Biochemist: A phenylalanine sits in a loop at this site on the target, a VOC family protein from Hyphomicrobiales. Here are the sequences.

Target: MDIQGIYAALATTNMAASERFYTLLFERRPDDRPMDSLIQWRGVAGANIQIFLNESNAGSSMCTIVVPNMDKARASLERVGLTLGKEKAGDFGRVAHIRDPDGNQLTLAEPPGATQAR

Starting minibinder: MKIEMSKYSRSELIAMGLALFAIADQEDEEKLYNSNLVYRGKVFVLIATKAEAEETMKEIKEYLESQ

Predicted starting complex, target first:
């Protein structure tokens, strides 16, 4: 089958609040709004993310986003008024969480060593 | 959950381990979590309880150490 794209989907009960949050998070406005209940960002590190209106699933979604440097990611979020939670370290690197307006959990994840070697 | 380790690069397995760590860091031990991993132009869907995530993380670590 021919595939043109895949979207990670996060549910919201408040499209306007979610649009504001994710515009700050991604530092750009949505690339597309196919309908009032759906907004989309394409090319977020080569992947696609969409936010859709769904009252029963809002707050139940999780998304893990891999970043090369947790300290730089934290600083970028602070500059736009977003607070990343305290990081935890494990066998695969470091993670820190932030919740969107609906309580969906976003996890920023820094793998060990690849960009910090020398 | 069951992962065919040889189908993924080292960096992909590490990213999957990080996404499982996010699940393992949750509080509800009975809940089945459904998490998206956004990595290098791909979206992976990871579905696990906290305990399954912890078990799978151990398996990934053991595989990577054996390579």
């Amino acid at each position: 089958m021919d595939i043109q794209g895949i979207y990670a989907a996060l549910a919201t009960t408040n499209m306007a609040a979610s649009e504001r949050f994710y515009t700050l998070l991604f530092e750009r406005r949505p690339d597309d709004r196919p309908m009032d209940s759906l907004i989309q960002w394409r090319g977020v590190a080569g992947a696609n993310i969409q936010i859709f209106l769904n009252e029963s699933n809002a707050g139940s979604s999780m998304c893990t986003i891999v970043v090369p440097n947790m300290d730089k990611a934290r600083a970028s979020l602070e500059r736009v008024g977003l607070t990343l939670g305290k990081e935890k370290a494990g066998d695969f690197g470091r993670v820190a969480h932030i919740r969107d307006p609906d309580g969906n959990q976003l996890t920023l994840a820094e793998p060990p060593g690849a960009t910090q070697a020398r | 959950m069951k992962i065919e380790m040889s189908k993924y690069s080292r960096s992909e397995l590490i990213a999957m381990g990080l996404a499982l760590f996010a699940i393992a860091d949750q509080e509800d031990e009975e809940k089945l979590y459904n998490s998206n991993l956004v990595y290098r132009g791909k979206v992976f869907v990871l579905i696990a309880t906290k305990a399954e995530a912890e078990e799978t993380m151990k398996e990934i670590k053991e595989y990577l150490e054996s390579q």

How do they meet?

Structural biologist: The binder's two helices gather around that residue, F92, while its first strand pairs with the target strand carrying M62 and T64. All structures and binding effects here are model predictions, and experiments might disagree. Each candidate is compared with the reference, the best design so far.

Biochemist: Binder F44, in the second strand, has no steady target contact. Would F44Y mature affinity?

Structural biologist: Yes, predicted affinity improves, and this becomes the reference. Y44 makes no steady contact either, so the interface doesn't explain the gain.

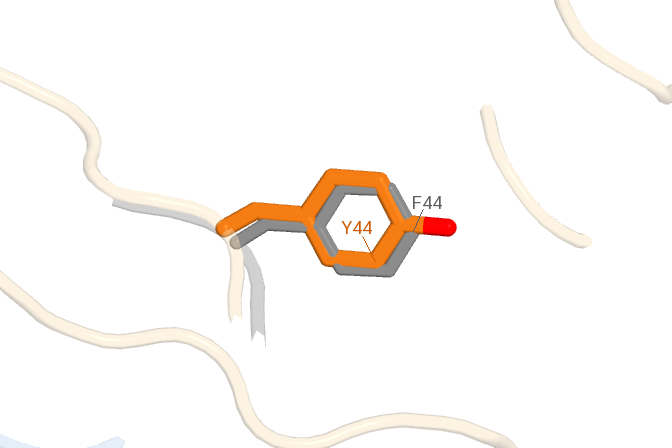
F44Y, with no target residue near enough to draw; close-ups show old side chains in gray, new ones in orange and target residues in blue. Here and below, any dashes link polar atoms that lie close in one sampled model; the discussion ignores those that don't recur across predictions.

Biochemist: In the binder's first helix, F21 lies against target K88, A89, G90 and V95. True or false: F21L binds less tightly.

Structural biologist: True, as modelled, so F21 stays. Leucine reaches only V95, which binder L18 now also touches. Lost loop coverage may matter, though that is a tentative reading.

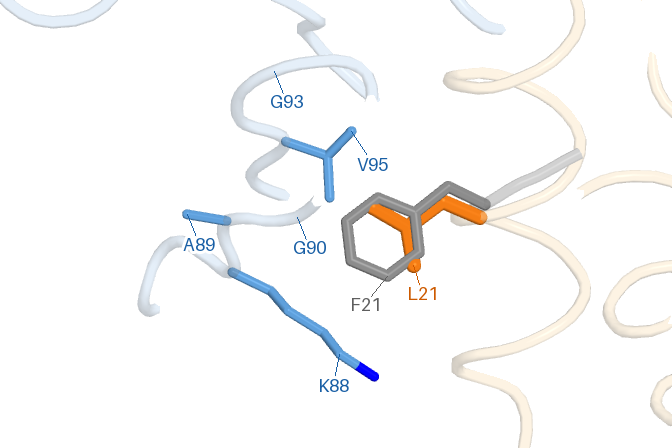
F21L beside target K88, A89, G90 and V95.

Biochemist: Binder A22, in the same helix, rests on target T107. Is A22R better, worse or a tie?

Structural biologist: Far worse in the prediction, and it is dropped. No reliable binding arrangement emerges. A long, charged arginine probably cannot fit where a methyl group did.

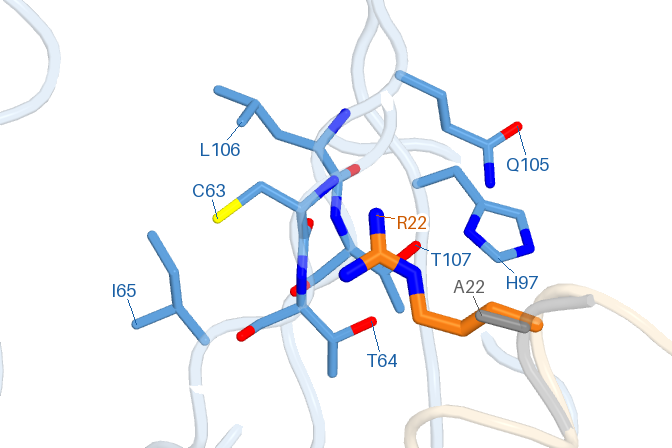
A22R laid onto the earlier design's pose, near target H97, Q105 and T107.

Biochemist: L37, in the binder's first strand, contacts target T64. Does L37W compromise binding?

Structural biologist: Yes, predicted binding suffers badly, so leucine stays. The complex becomes uncertain, perhaps because the bulky indole crowds the paired strands.

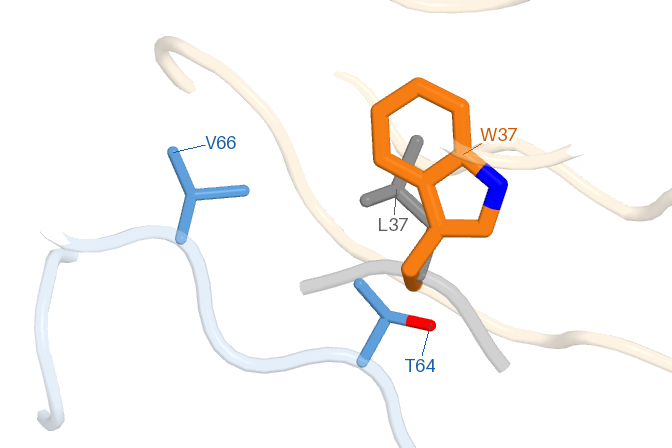
L37W near target T64 and V66.

Biochemist: Binder L18 touches target F92, G93, A109 and P111, while L37 meets T64 and V38 bonds to its backbone. What do L18F, L37F and V38I do together?

Structural biologist: Computed binding becomes much weaker, and none is kept. The binder has no convincing placement. The added rings may overfill the interface, but no single edit can be blamed.

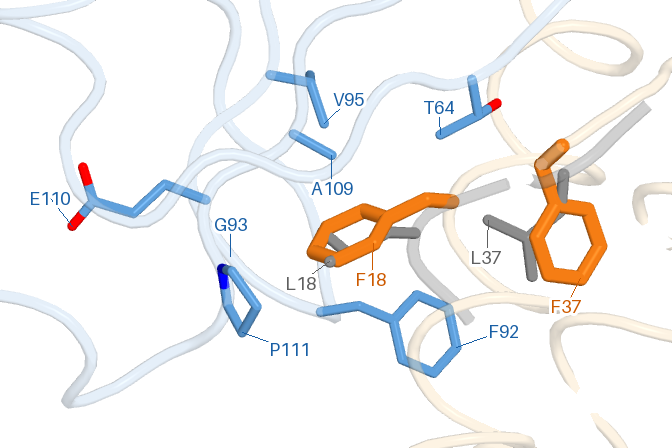
L18F and L37F among target T64, F92, V95 and P111.

Biochemist: Binder N36, in the first strand, packs against target A8 and C63, pairs backbones with M62 and T64, and makes another hydrogen bond to M62's backbone. How would you describe the impact of N36Q?

Structural biologist: Positive, the prediction suggests, giving a new reference. Glutamine keeps the packing and pairing but trades that extra M62 bond for one to target A9's backbone. Its added length probably lets the amide reach the neighbouring strand.

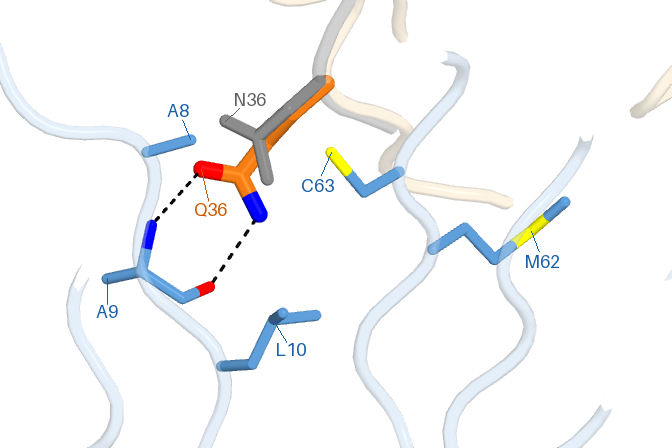
N36Q near target A8, A9, M62 and C63.

Biochemist: With Q36 now reaching A9, would Q36I mature affinity?

Structural biologist: No, it sharply erodes predicted affinity. Isoleucine retains only the backbone pairing. Binder V38 and R40 also lose backbone bonds to target T64 and A45, and V43 leaves A8. A branched side chain without polar groups seems to unsettle the whole edge, so Q36 stays.

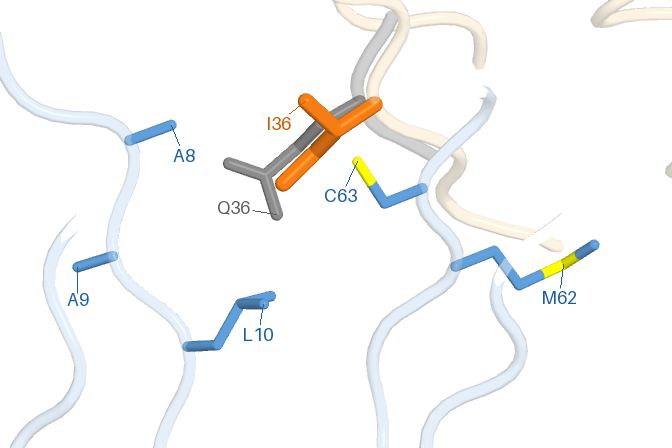
Q36I near target A8, A9 and C63.

Biochemist: Starting again from that glutamine, true or false: Q36H binds less tightly.

Structural biologist: True, by prediction, though the loss is smaller, and it is set aside. Histidine keeps the pairing, touches A8 and C63, and bonds to M62's backbone rather than A9's. Binder I23 gains contact with M62, while R40 loses its A45 bond. Glutamine is the only residue tried here that reaches A9, which may explain its advantage.

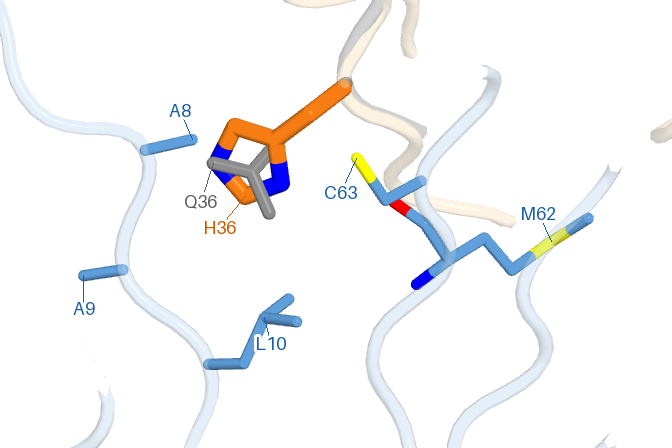
Q36H near target A8, A9, M62 and C63.

Biochemist: Binder D25, in the first helix, packs and forms a salt bridge with target K88, and hydrogen-bonds to H97. Better, worse or tie for D25L?

Structural biologist: A predicted tie, leaving the reference unchanged. Leucine still lies against K88, and binder L18 picks up V95. The polar bonds appear dispensable, or the packing compensates.

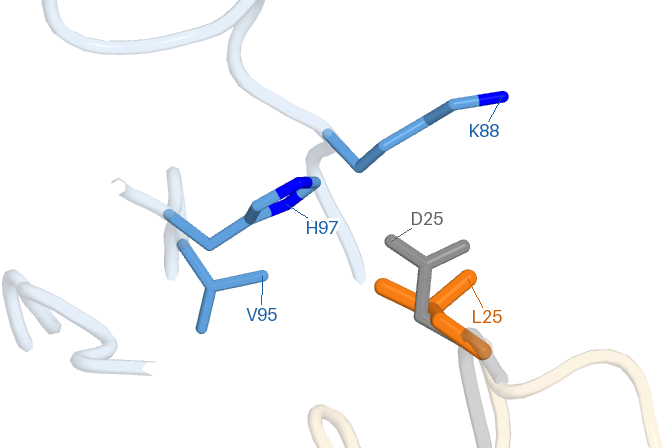
D25L beside target K88, V95 and H97.

Biochemist: Next come D25E, S35N and K42Q. Binder D25 has those same partners, S35 in the first strand touches target M62, and K42 in the second grazes I6 and A47. Do they compromise binding?

Structural biologist: No, they improve modelled binding, and all three enter the reference. E25 preserves aspartate's contacts, and Q42 remains peripheral. N35 keeps M62 and adds hydrogen bonds to the backbones of C63 and T64 and to T64's side chain. Binder L18 gains V95, and Q36 gains a bond to M62's backbone but stops packing on C63. N35's bonds are a plausible cause, but no candidate isolates them.

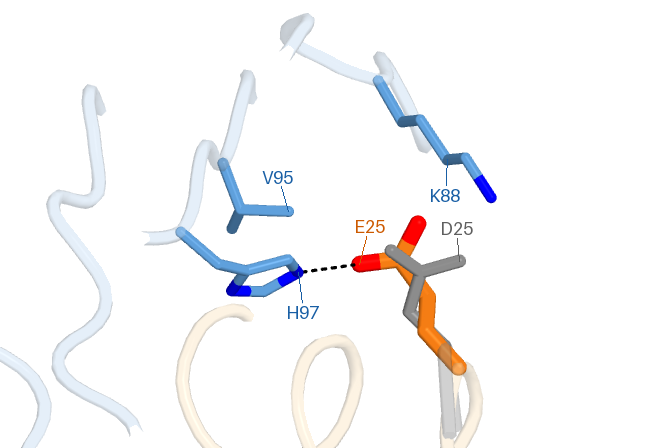
D25E beside target K88, V95 and H97.

Biochemist: Binder N34, in the first strand, only brushes target M62. What consequence does N34M have?

Structural biologist: Essentially none is predicted, and it isn't adopted. Methionine brushes M62 just as lightly, so this position probably contributes little.

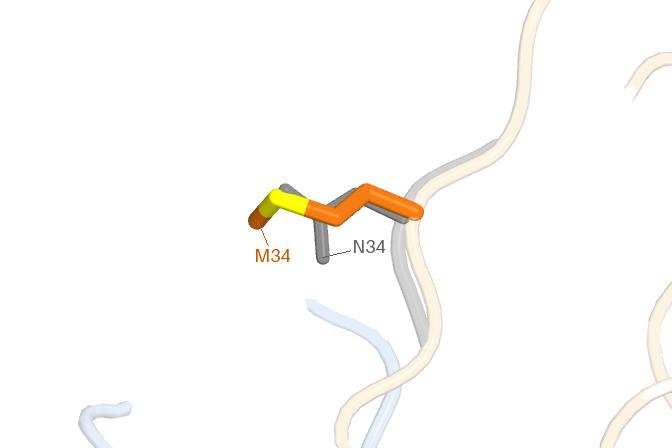
N34M, with no target residue near enough to draw.

Biochemist: Further along that strand, binder Y39 leans on target V66. What is the impact of Y39P?

Structural biologist: Strongly negative, most likely, with no trustworthy complex predicted. Y39 stays. Proline removes the aromatic ring and the backbone NH, and could distort the strand.

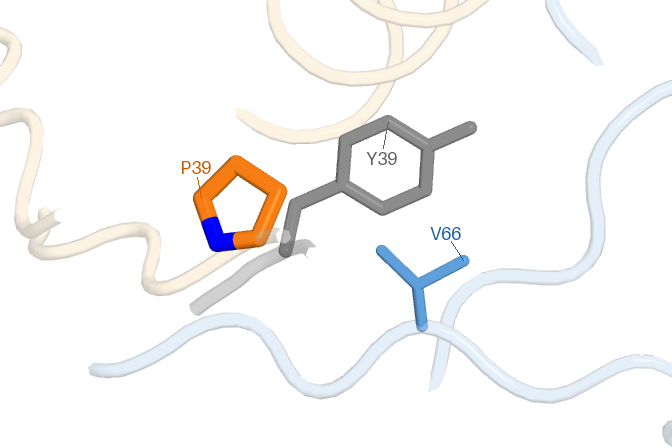
Y39P beside target V66.

Biochemist: Consider L18Y, R40L and K61Y. Binder L18 nestles among target F92, G93, V95, A109 and P111. Loop residue R40 bonds to A45 through its backbone, and second-helix K61 packs and forms a salt bridge with D91. Would these mature affinity?

Structural biologist: No, predicted affinity falls steeply, and all are discarded. The binder's position is unresolved. Both candidates with a ring at 18 fare badly, suggesting crowding, but each carries other edits.

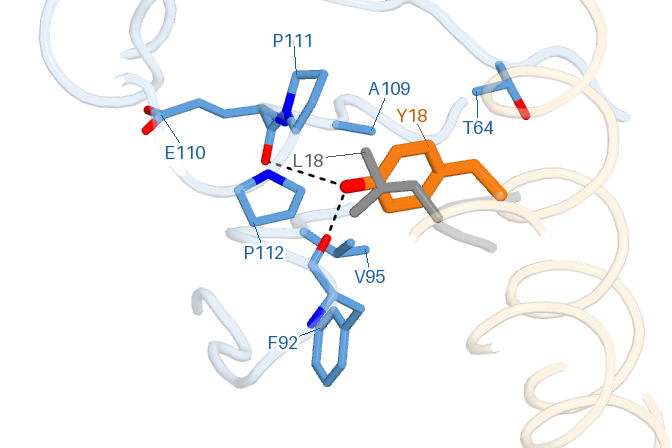
L18Y among target F92, V95, A109 and P111.

Biochemist: Binder V38 engages target T64 only through its backbone. True or false: V38M binds less tightly.

Structural biologist: False; computed binding is roughly equal, so valine stays. Methionine reaches target A8, V44, A47, N48, I49, C63 and I65 and extends the pairing to V66, while binder Q36 loses its extra M62 bond. The contacts don't explain why so much packing brings no gain.

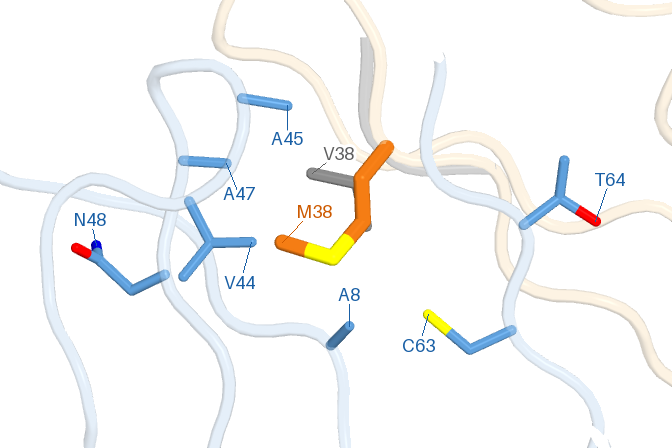
V38M among target A8, V44, A47 and C63.

Biochemist: Binder F21 still covers target K88, A89, G90 and V95. Better, worse or tie for F21S?

Structural biologist: A tie in the prediction, and it isn't carried forward. Serine hardly reaches even V95. Lost loop coverage therefore cannot alone explain the leucine result. The reference has changed since then, but the contacts don't settle the difference.

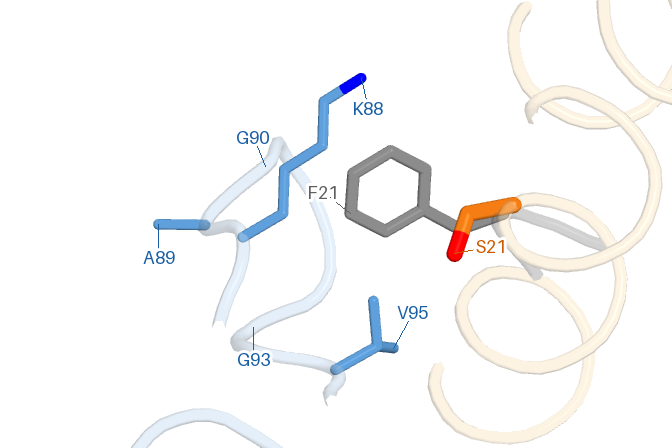
F21S beside target K88, A89, G90 and V95.

Biochemist: Now G17N, F21M and E25K, all in the binder's first helix. G17 skims target F92, F21 covers that same patch, and E25 engages K88 and H97. Do they compromise binding?

Structural biologist: No, predicted binding matches the reference, which stands. N17 packs against F92, M21 keeps A89, G90 and V95, and K25 has no steady partner. Binder L18 gains target R94, and binder K61 and L64 replace M57 and I60 against F92. Gains may offset losses, but the edits cannot be separated.

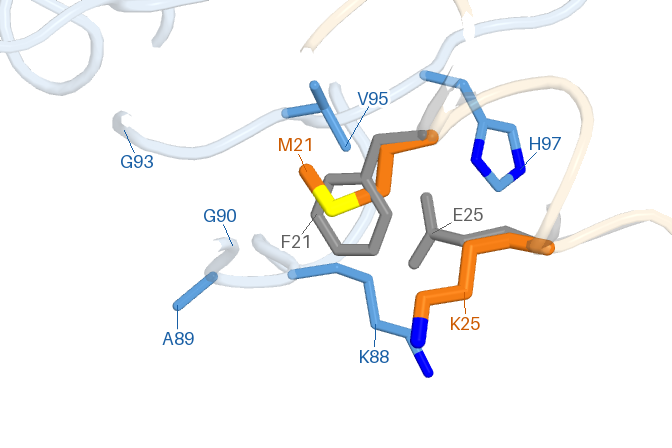
F21M and E25K near target K88, G90, V95 and H97.

Biochemist: Which design is best overall?

Structural biologist: The one carrying D25E, S35N, N36Q, K42Q and F44Y. It is predicted to bind far better than the start, with a confidently modelled interface.

Its sequence is: MKIEMSKYSRSELIAMGLALFAIAEQEDEEKLYNNQLVYRGQVYVLIATKAEAEETMKEIKEYLESQ

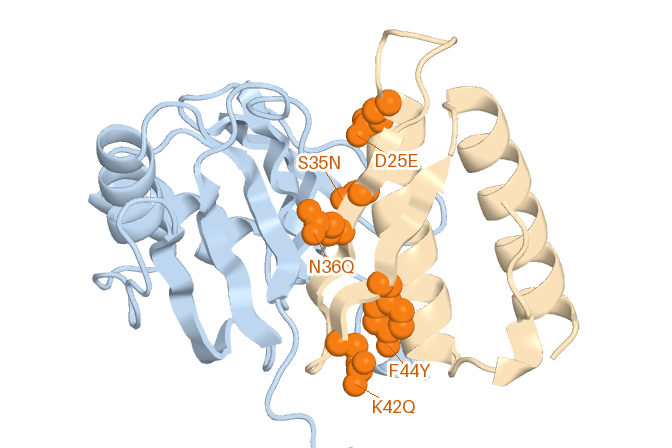
The final complex, with the target pale blue, the binder pale orange and side chains that differ from the start as orange spheres.

Biochemist: What does this target want from a binder?

Structural biologist: The predictions favor a strand paired with target M62 and T64, with glutamine at binder position 36 reaching A9's backbone and possibly asparagine at 35 bonding to C63 and T64. Hydrophobic binder residues I14, L18, M57 and I60 surround target F92, while L37 meets T64 and Y39 meets V66. Position 22 seems to need a small side chain against T107.

Positions 25, 34 and 38 tolerate the alternatives tried, and tyrosine is favored at 44 for unclear reasons. Phenylalanine suits 21, where serine ties but leucine loses. The predictions argue against arginine at 22, isoleucine or histidine at 36, tryptophan at 37, proline at 39 and, less certainly, aromatic rings at 18.